# Substitutions in a minibinder against a Thermorudis Holliday junction resolvase

The starting design is an 81-residue minibinder that lays its first strand along a strand of the target, a Holliday junction resolvase from Thermorudis. All structures and binding outcomes described here are computed predictions, not measurements.

Target sequence: MSWKDVERAVARRLGGQRVPVSGRAGQPDVVHPWLAIEVKHRRSLPRWLLSALAQARAAAQPGQLPVAVLHEHGQRYRDALVVLRLADFEEWFGPLGGGDA

Starting design: SPLEASFVVIVLLSNGRSWTVTQTARLDDDGRFRVLSERVRRDGASSSSSSAEDEEDRREVAELARDAAEFFLRLKAARRQ

Here is the predicted structure of the unmutated complex.
Amino acid sequence: MSWKDVERAVARRLGGQRVPVSGRAGQPDVVHPWLAIEVKHRRSLPRWLLSALAQARAAAQPGQLPVAVLHEHGQRYRDALVVLRLADFEEWFGPLGGGDA
Amino acid sequence: SPLEASFVVIVLLSNGRSWTVTQTARLDDDGRFRVLSERVRRDGASSSSSSAEDEEDRREVAELARDAAEFFLRLKAARRQ
Repeated sequence: MSWKDVERAVARRLGGQRVPVSGRAGQPDVVHPWLAIEVKHRRSLPRWLLSALAQARAAAQPGQLPVAVLHEHGQRYRDALVVLRLADFEEWFGPLGGGDA
Repeated sequence: SPLEASFVVIVLLSNGRSWTVTQTARLDDDGRFRVLSERVRRDGASSSSSSAEDEEDRREVAELARDAAEFFLRLKAARRQ
């Protein structure tokens, strides 16, 4: 899967638009009305992170949002990372705020 | 209109321990955020660690989970209008 294919998929699922190839530096990978999106494609992701998300999703009952929070010792609470799967993000916010209708 | 939702938050600390926080929270029309219920549990059955350190981590984990819940409710309210 090419880098551009990943960007298109993210843009489609979030209701945004991929930035046209125009040579503009410093622009986000996907233009979106209220999100600044940077897409990183890696061959693999840490298994402990994927396991935490799977655990949260397995524990969630209907209506519960499964979330992982990563906090490094000594860092401010506001610097903690909030991580959730794209599907759970789409379920919570809908296709960019469209709700479930 | 008021929003009420429940969250399951897995909090991973750098010491290798993970915690599960289950919360039900509400955001009223006037913008007040309240936690209606909250349960904080260290994952796993092994609990030979110091209770004092666990109590501090428990408090921090709960605060992180509350902040996350508030963020998601306020953002959802803003997006739904």

Binder residues Ser6, Val8, Ile10, Leu12 and Ser14 form backbone hydrogen bonds along the target stretch from Leu65 to His71. The side chains of Val8, Ile10 and Leu12 reach a target helix running through Trp48 and Ala59. The binder's helix covers an adjoining surface, meeting target Tyr77 with Glu60 and Leu64, and the aromatic group of target Trp34, Trp92 and Phe93 with its later turns.

Each mutant is compared with the baseline, the best design up to that point. Substitutions are always in the binder.

## 1. Leu13Val, Thr20Val and Lys76Gln

Leu13 and Thr20, in the binder's first and second strands, only graze target His71 and Gln55, respectively. Lys76, in the helix, rests against target Trp92 and hydrogen bonds to its backbone. The mutant ranks lower than the starting design and is dropped. No reliable binding arrangement emerges. Losing the lysine's reach and charge may matter, but its effect cannot be separated from the other changes.

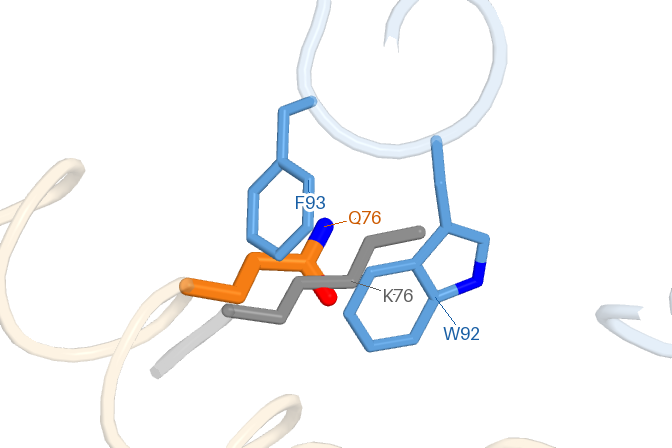
Lys76Gln beside target Trp92 and Phe93, with the old side chain gray, the new one orange and target residues blue. The close-ups each come from a single predicted structure, whose polar contacts are dashed; the text counts only contacts that most of the models share.

## 2. Ala5Gly

Ala5, early in the first strand, contacts target Trp92. Removing its methyl group is expected to enhance affinity greatly, and the mutant becomes the baseline. Gly5 hardly meets Trp92, while binder Lys76 gains contact with target Phe93. The methyl may have crowded this corner, so that its removal lets the helix settle against the aromatic rings.

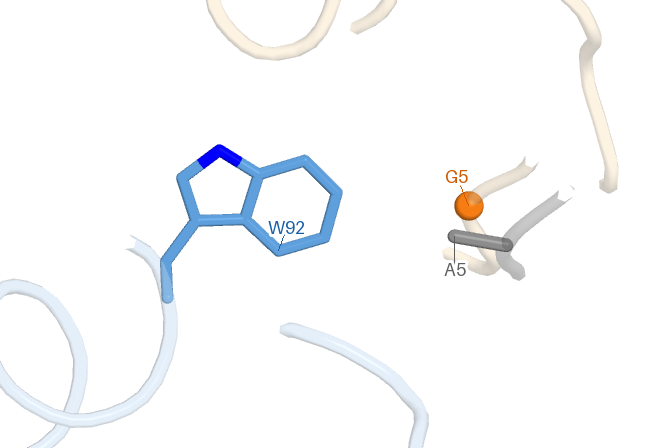
Ala5Gly next to target Trp92.

## 3. Ile10Val

Ile10, midway along the first strand, touches target Ala52, Gln55 and Ala56, and its backbone pairs with target Val67 and Val69. The valine mutant ranks higher and is carried forward with Gly5. All these contacts survive, while binder Val8 now reaches target Ala56 and binder Ser6 hydrogen bonds to target Gln64. Valine keeps the β-branching that favors strands, and its smaller size probably allows a closer fit against the target helix.

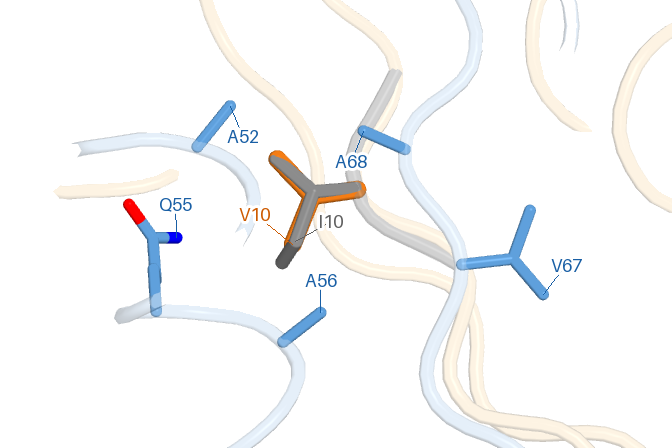
Ile10Val among target Ala52, Gln55, Ala56, Val67 and Ala68.

## 4. Lys76Arg

Lys76 now lies against target Trp92 and Phe93 and hydrogen bonds to the Trp92 backbone. Arginine is expected to reduce affinity, so lysine stays. Arg76 keeps the same contacts and charge, leaving the decline without a clear explanation, although its broader tip may fit less well.

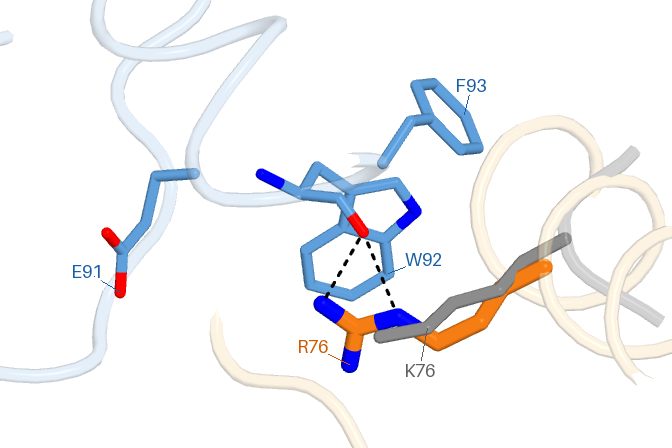
Lys76Arg near target Glu91, Trp92 and Phe93.

## 5. Glu55Arg

Glu55, in the binder's helix, has no persistent contact with the target. Reversing its charge leaves the ranking essentially unchanged, and the baseline stands. Arg55 also stays clear of the interface, which probably explains the tolerance.

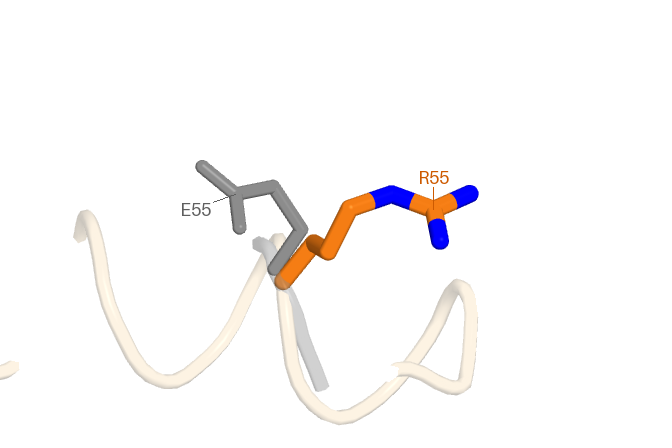
Glu55Arg, with no target residue close enough to be drawn.

## 6. Phe7Tyr

Phe7, in the first strand, sits against target Leu65 and Trp92. With tyrosine here, the design ranks far lower and is set aside. The ring keeps both neighbors, but hydrogen bonds disappear at either end of the strand pairing, from binder Ser6 to target Gln64 and from binder Ser14 to target His71. The added hydroxyl may be hard to accommodate in these nonpolar surroundings, shifting the strand.

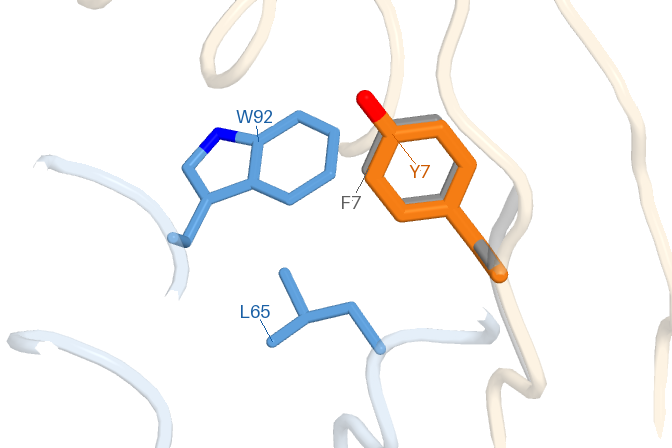
Phe7Tyr beside target Leu65 and Trp92.

## 7. Glu63Tyr, Phe72Ala and Leu73Trp

All three positions are in the binder's helix. Glu63 touches target Tyr77, and Leu73 touches target Trp92. Phe72 fills a hydrophobic patch formed by target Leu65, Val67, Val82, Leu84, Trp92 and Phe93. The combination is expected to reduce affinity sharply and is not kept. The complex cannot be modelled with confidence. Alanine could leave a cavity and tryptophan could crowd Trp92, but neither is tested alone.

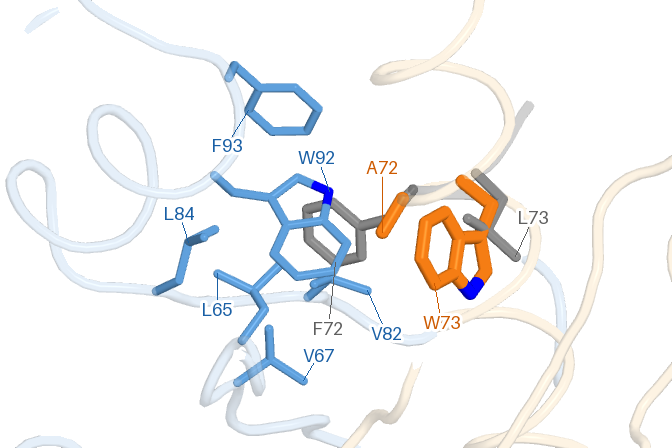
Phe72Ala and Leu73Trp with target Leu65, Val67, Val82, Leu84, Trp92 and Phe93.

## 8. Val10Phe

Val10 faces target Ala52, Gln55 and Ala56. The phenylalanine mutant ranks far below the baseline, and valine remains. Phe10 keeps those neighbors and its backbone pairing, but the Val8 and Ser6 contacts gained with valine vanish, as does a hydrogen bond from binder Asp43 to target Gln55. The ring probably props the binder away from the target helix.

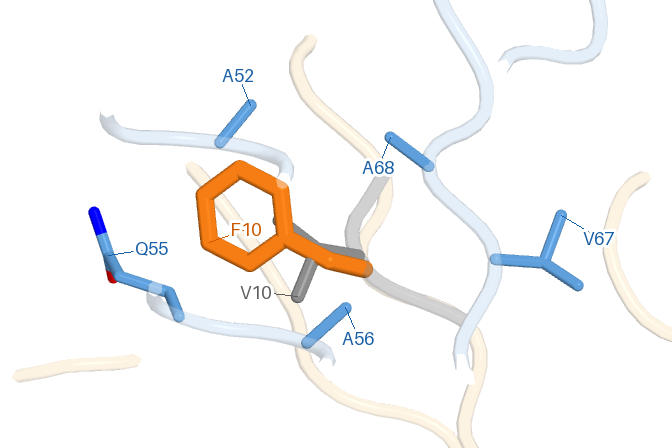
Val10Phe facing target Ala52, Gln55 and Ala56.

## 9. Phe72Leu

Phe72 spans the hydrophobic patch from target Leu65 to Phe93 and makes a backbone hydrogen bond with Trp92. Leucine is expected to leave affinity about the same and is not adopted here. Leu72 retains only its interactions with Trp92, while binder Val9 gains contact with target Val67. Binder Ser6 and Ser14 lose hydrogen bonds to target Gln64, His71 and His73. The contacts do not explain why these losses cost so little, but the aromatic ring appears dispensable.

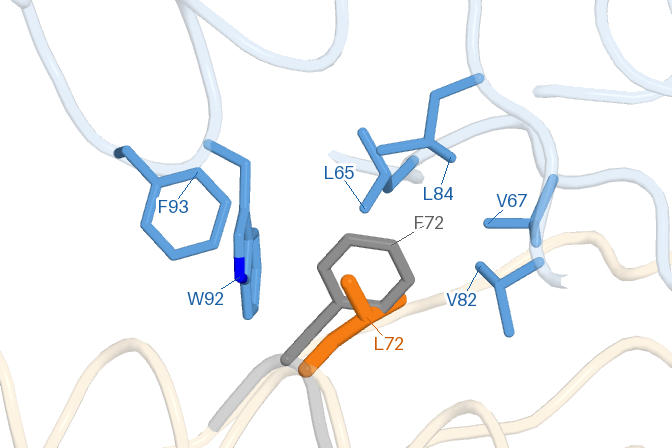
Phe72Leu at the patch formed by target Leu65, Val67, Val82, Leu84, Trp92 and Phe93.

## 10. Leu64Ile

Leu64, in the binder's helix, lies against target His71 and Tyr77. Its isomer ranks much lower, so leucine is retained. Ile64 keeps Tyr77 but trades His71 for target Val69. Branching closer to the backbone changes the side chain's shape and is less favorable in a helix, and either effect could contribute.

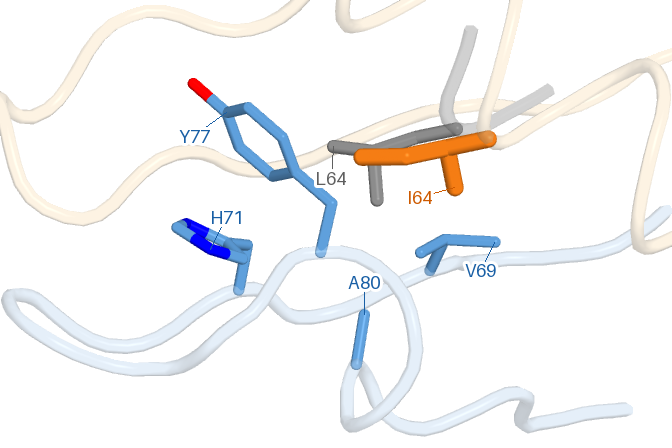
Leu64Ile among target Val69, His71, Tyr77 and Ala80.

## 11. Thr20Pro, Asp67Phe and Phe72Tyr

In the baseline, Thr20 hydrogen bonds to target Gln55 from the second strand. In the helix, Asp67 brushes target Tyr77 and Phe72 occupies the hydrophobic patch. A large drop in predicted affinity rules out this mutant. Its placement on the target is uncertain. Proline may disrupt the strand, and tyrosine may bury a hydroxyl, though no single cause is established.

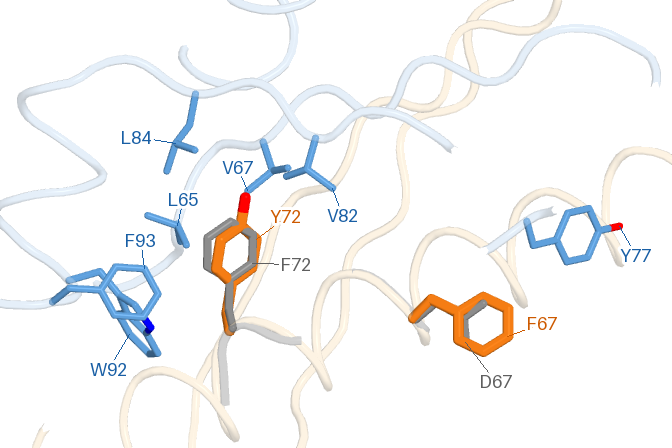
Phe72Tyr and Asp67Phe with target residues including Leu65, Tyr77, Trp92 and Phe93.

## 12. Val10Met

Val10 nestles against target Ala52, Gln55 and Ala56. Methionine is expected to reduce affinity substantially and is not carried forward. Met10 loses Ala56, and binder Asp43 again loses its bond to Gln55. A new hydrogen bond from binder Arg79 to the backbone of target Phe93 does not compensate. Together with the isoleucine and phenylalanine results, this suggests a shallow site suited to a compact, β-branched residue.

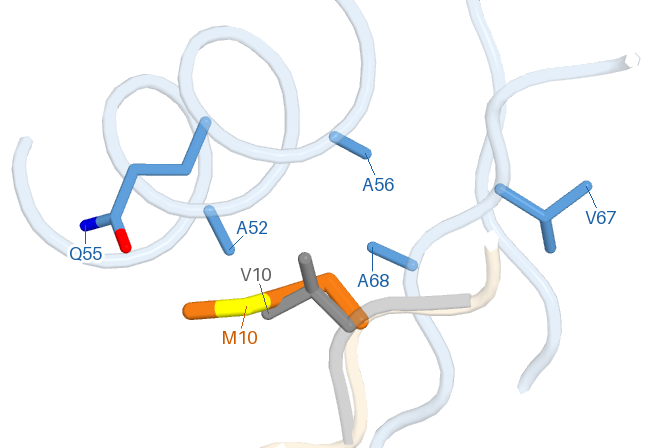
Val10Met opposite target Ala52, Gln55 and Ala56.

## 13. Val10Ser, Leu12Tyr and Phe72Val

Val10 contacts the target helix around Ala52, Leu12 meets target Trp48 and Leu70 from the same strand, and Phe72 covers the patch beside target Trp92. The mutant falls far down the ranking and is discarded. No dependable model of the complex results. Altering the size or polarity of three hydrophobic contacts together probably spoils the fit, with the share of each unknown.

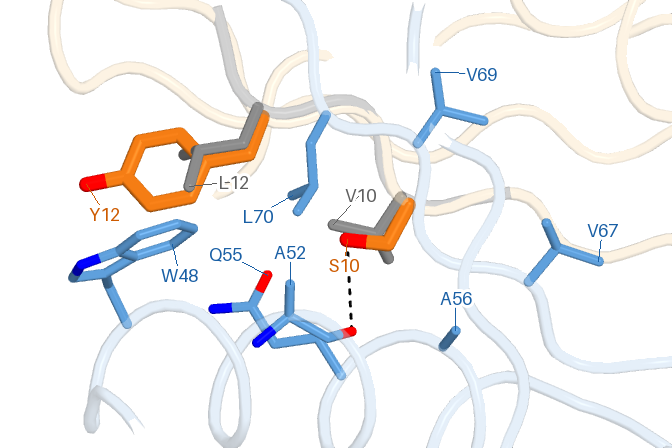
Val10Ser and Leu12Tyr near target Trp48, Ala52, Gln55, Ala56 and Leu70.

## 14. Val10Asn, Ser14Pro and Leu75Arg

Val10 adjoins target Ala52, Gln55 and Ala56. Ser14, in the loop after the first strand, touches target Glu72 and hydrogen bonds to the backbones of His71 and His73. Leu75, in the helix, contacts target Trp34 and Phe93. The set is expected to reduce affinity markedly, and the baseline holds.

Asn10 hydrogen bonds to Gln55, but binder Asp43 no longer does. Pro14, which lacks an amide hydrogen, stays close to the target but loses both hydrogen bonds, and Arg75 loses Trp34. Binder Glu63 and Leu64 also part from target Tyr77 and His71, respectively. Any of the substitutions could contribute to the decline.

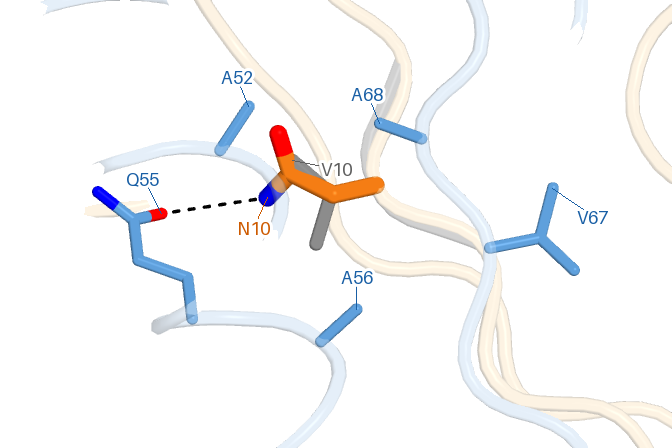
Val10Asn beside target Ala52, Gln55 and Ala56.

## 15. Leu12Phe, Glu60His and Glu63Asn

Leu12 touches target Trp48 and Leu70. In the helix, Glu60 hydrogen bonds to target His71, and both glutamates lie against target Tyr77. This mutant ranks far lower and is not retained. Phe12 preserves the backbone pairing but loses both side-chain contacts, His60 hydrogen bonds to Tyr77 instead of His71, and Asn63 leaves the interface. Binder Arg79 gains a bond to the backbone of target Phe93. Poorer hydrophobic fit at position 12 is plausible, but the helix changes may matter as much.

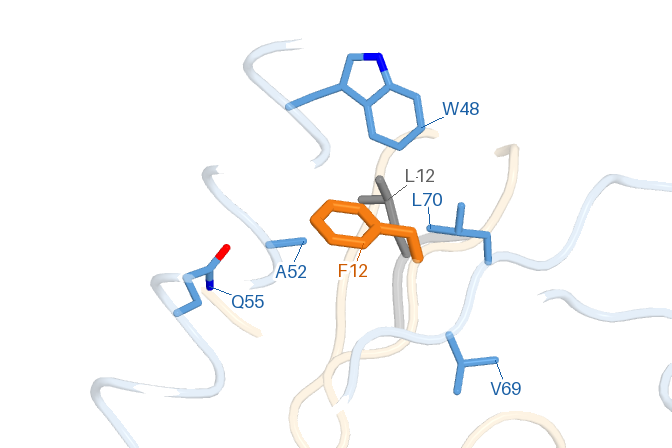
Leu12Phe with target Trp48, Ala52, Gln55, Val69 and Leu70.

## 16. Thr20Asp

Thr20 hydrogen bonds to target Gln55 from the second strand. Predicted affinity falls steeply with aspartate, so threonine stays. Asp20 keeps that bond, and only the distant one between binder Ser6 and target Gln64 is lost. The contacts explain little, but aspartate's charge and low strand propensity may unsettle the sheet.

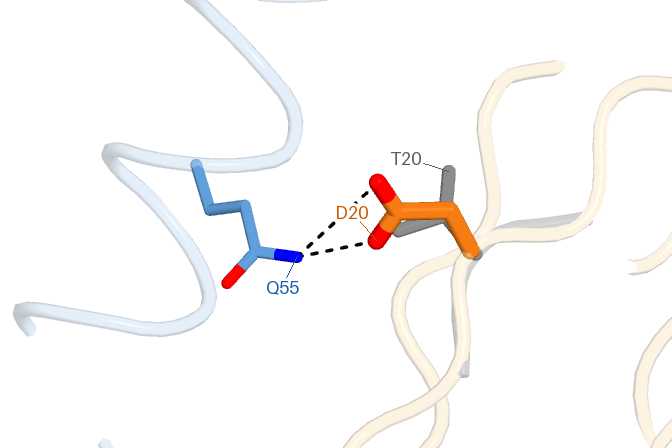
Thr20Asp next to target Gln55.

## 17. Ser14Gly, Val61Ala and Phe72Leu

Ser14 contacts target His71, Glu72 and His73 from its loop. Val61, in the helix, has no lasting target contact, while Phe72 fills the hydrophobic patch. Together the substitutions are expected to enhance affinity, and the mutant becomes the baseline.

Gly14 keeps only the backbone bond with His71, Ala61 stays off the interface, and Leu72 holds just Trp92, with binder Val9 again reaching target Val67. Since Phe72Leu alone is neutral, the gain seems to need at least one of the other changes. Glycine may ease the turn out of the strand, and alanine may stabilize the helix, but neither is isolated.

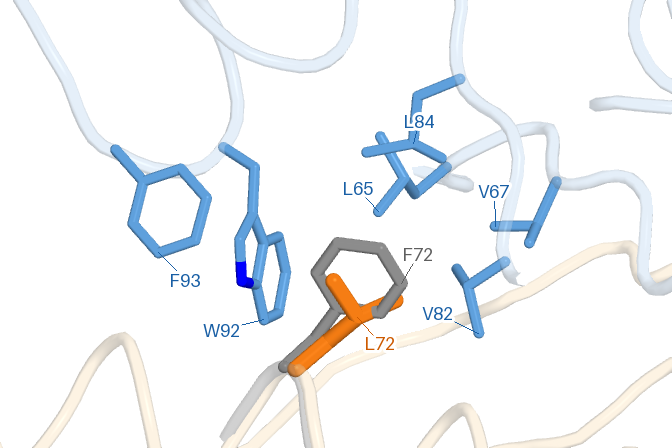
Phe72Leu beside target Leu65, Val67, Val82, Leu84, Trp92 and Phe93.

## 18. Asp43Asn

Asp43, in a binder loop, hydrogen bonds to target Gln55. The asparagine mutant ranks about level with the baseline and is not adopted. Asn43 preserves the bond and also rests against Gln55, suggesting that this neutral partner does not require a negative charge.

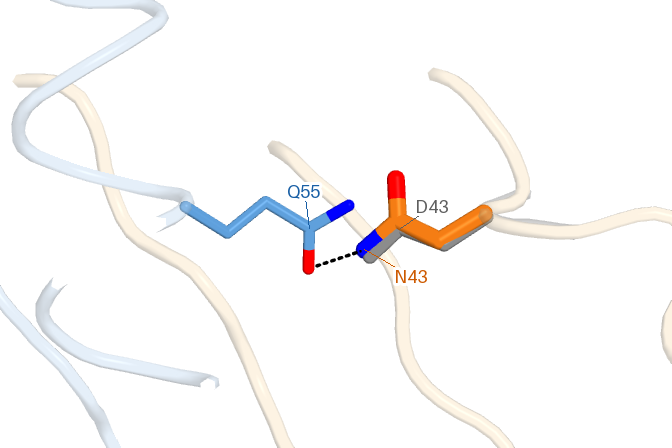
Asp43Asn next to target Gln55.

## Final design and what the predictions favor

The best design is mutant 17, which carries Ala5Gly, Ile10Val, Ser14Gly, Val61Ala and Phe72Leu. It ranks far higher than the starting design, and its interface is predicted with confidence.

Final design: SPLEGSFVVVVLLGNGRSWTVTQTARLDDDGRFRVLSERVRRDGASSSSSSAEDEEDRREAAELARDAAEFLLRLKAARRQ

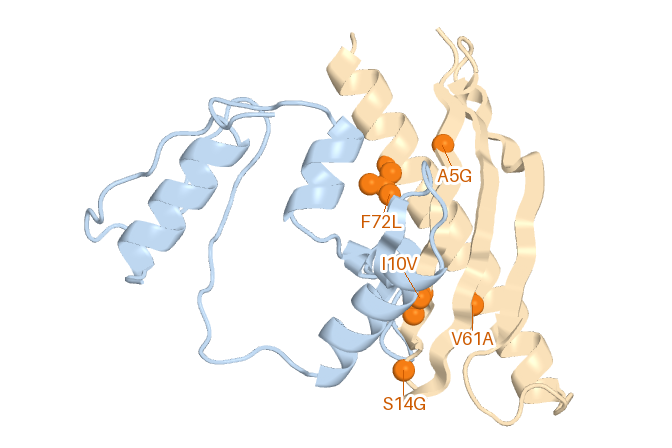
The final complex, with the target pale blue, the binder pale orange and side chains that differ from the start as orange spheres.

The predictions favor a binder whose strand, from Ser6 to Gly14, pairs with the target backbone from Leu65 to His71 and carries closely fitted nonpolar side chains. Binder position 5 does better with glycine than alanine beside target Trp92, and position 7 with phenylalanine than tyrosine. Position 10 prefers compact valine against target Ala52 and Ala56, while Leu12 covers target Trp48 and Leu70. Target Gln55 takes hydrogen bonds from binder Thr20 and from aspartate or asparagine at position 43.

On the binder's helix, the predictions favor Leu64 against target His71 and Tyr77, leucine or phenylalanine at position 72, and Lys76 beside target Trp92 and Phe93. Binder Leu73, Leu75 and Arg79 complete the cover over these rings and target Trp34, though none is tested alone. The changes to avoid are long or bulky residues at binder position 10, an added hydroxyl at 7, aspartate at 20, isoleucine at 64 and arginine at 76.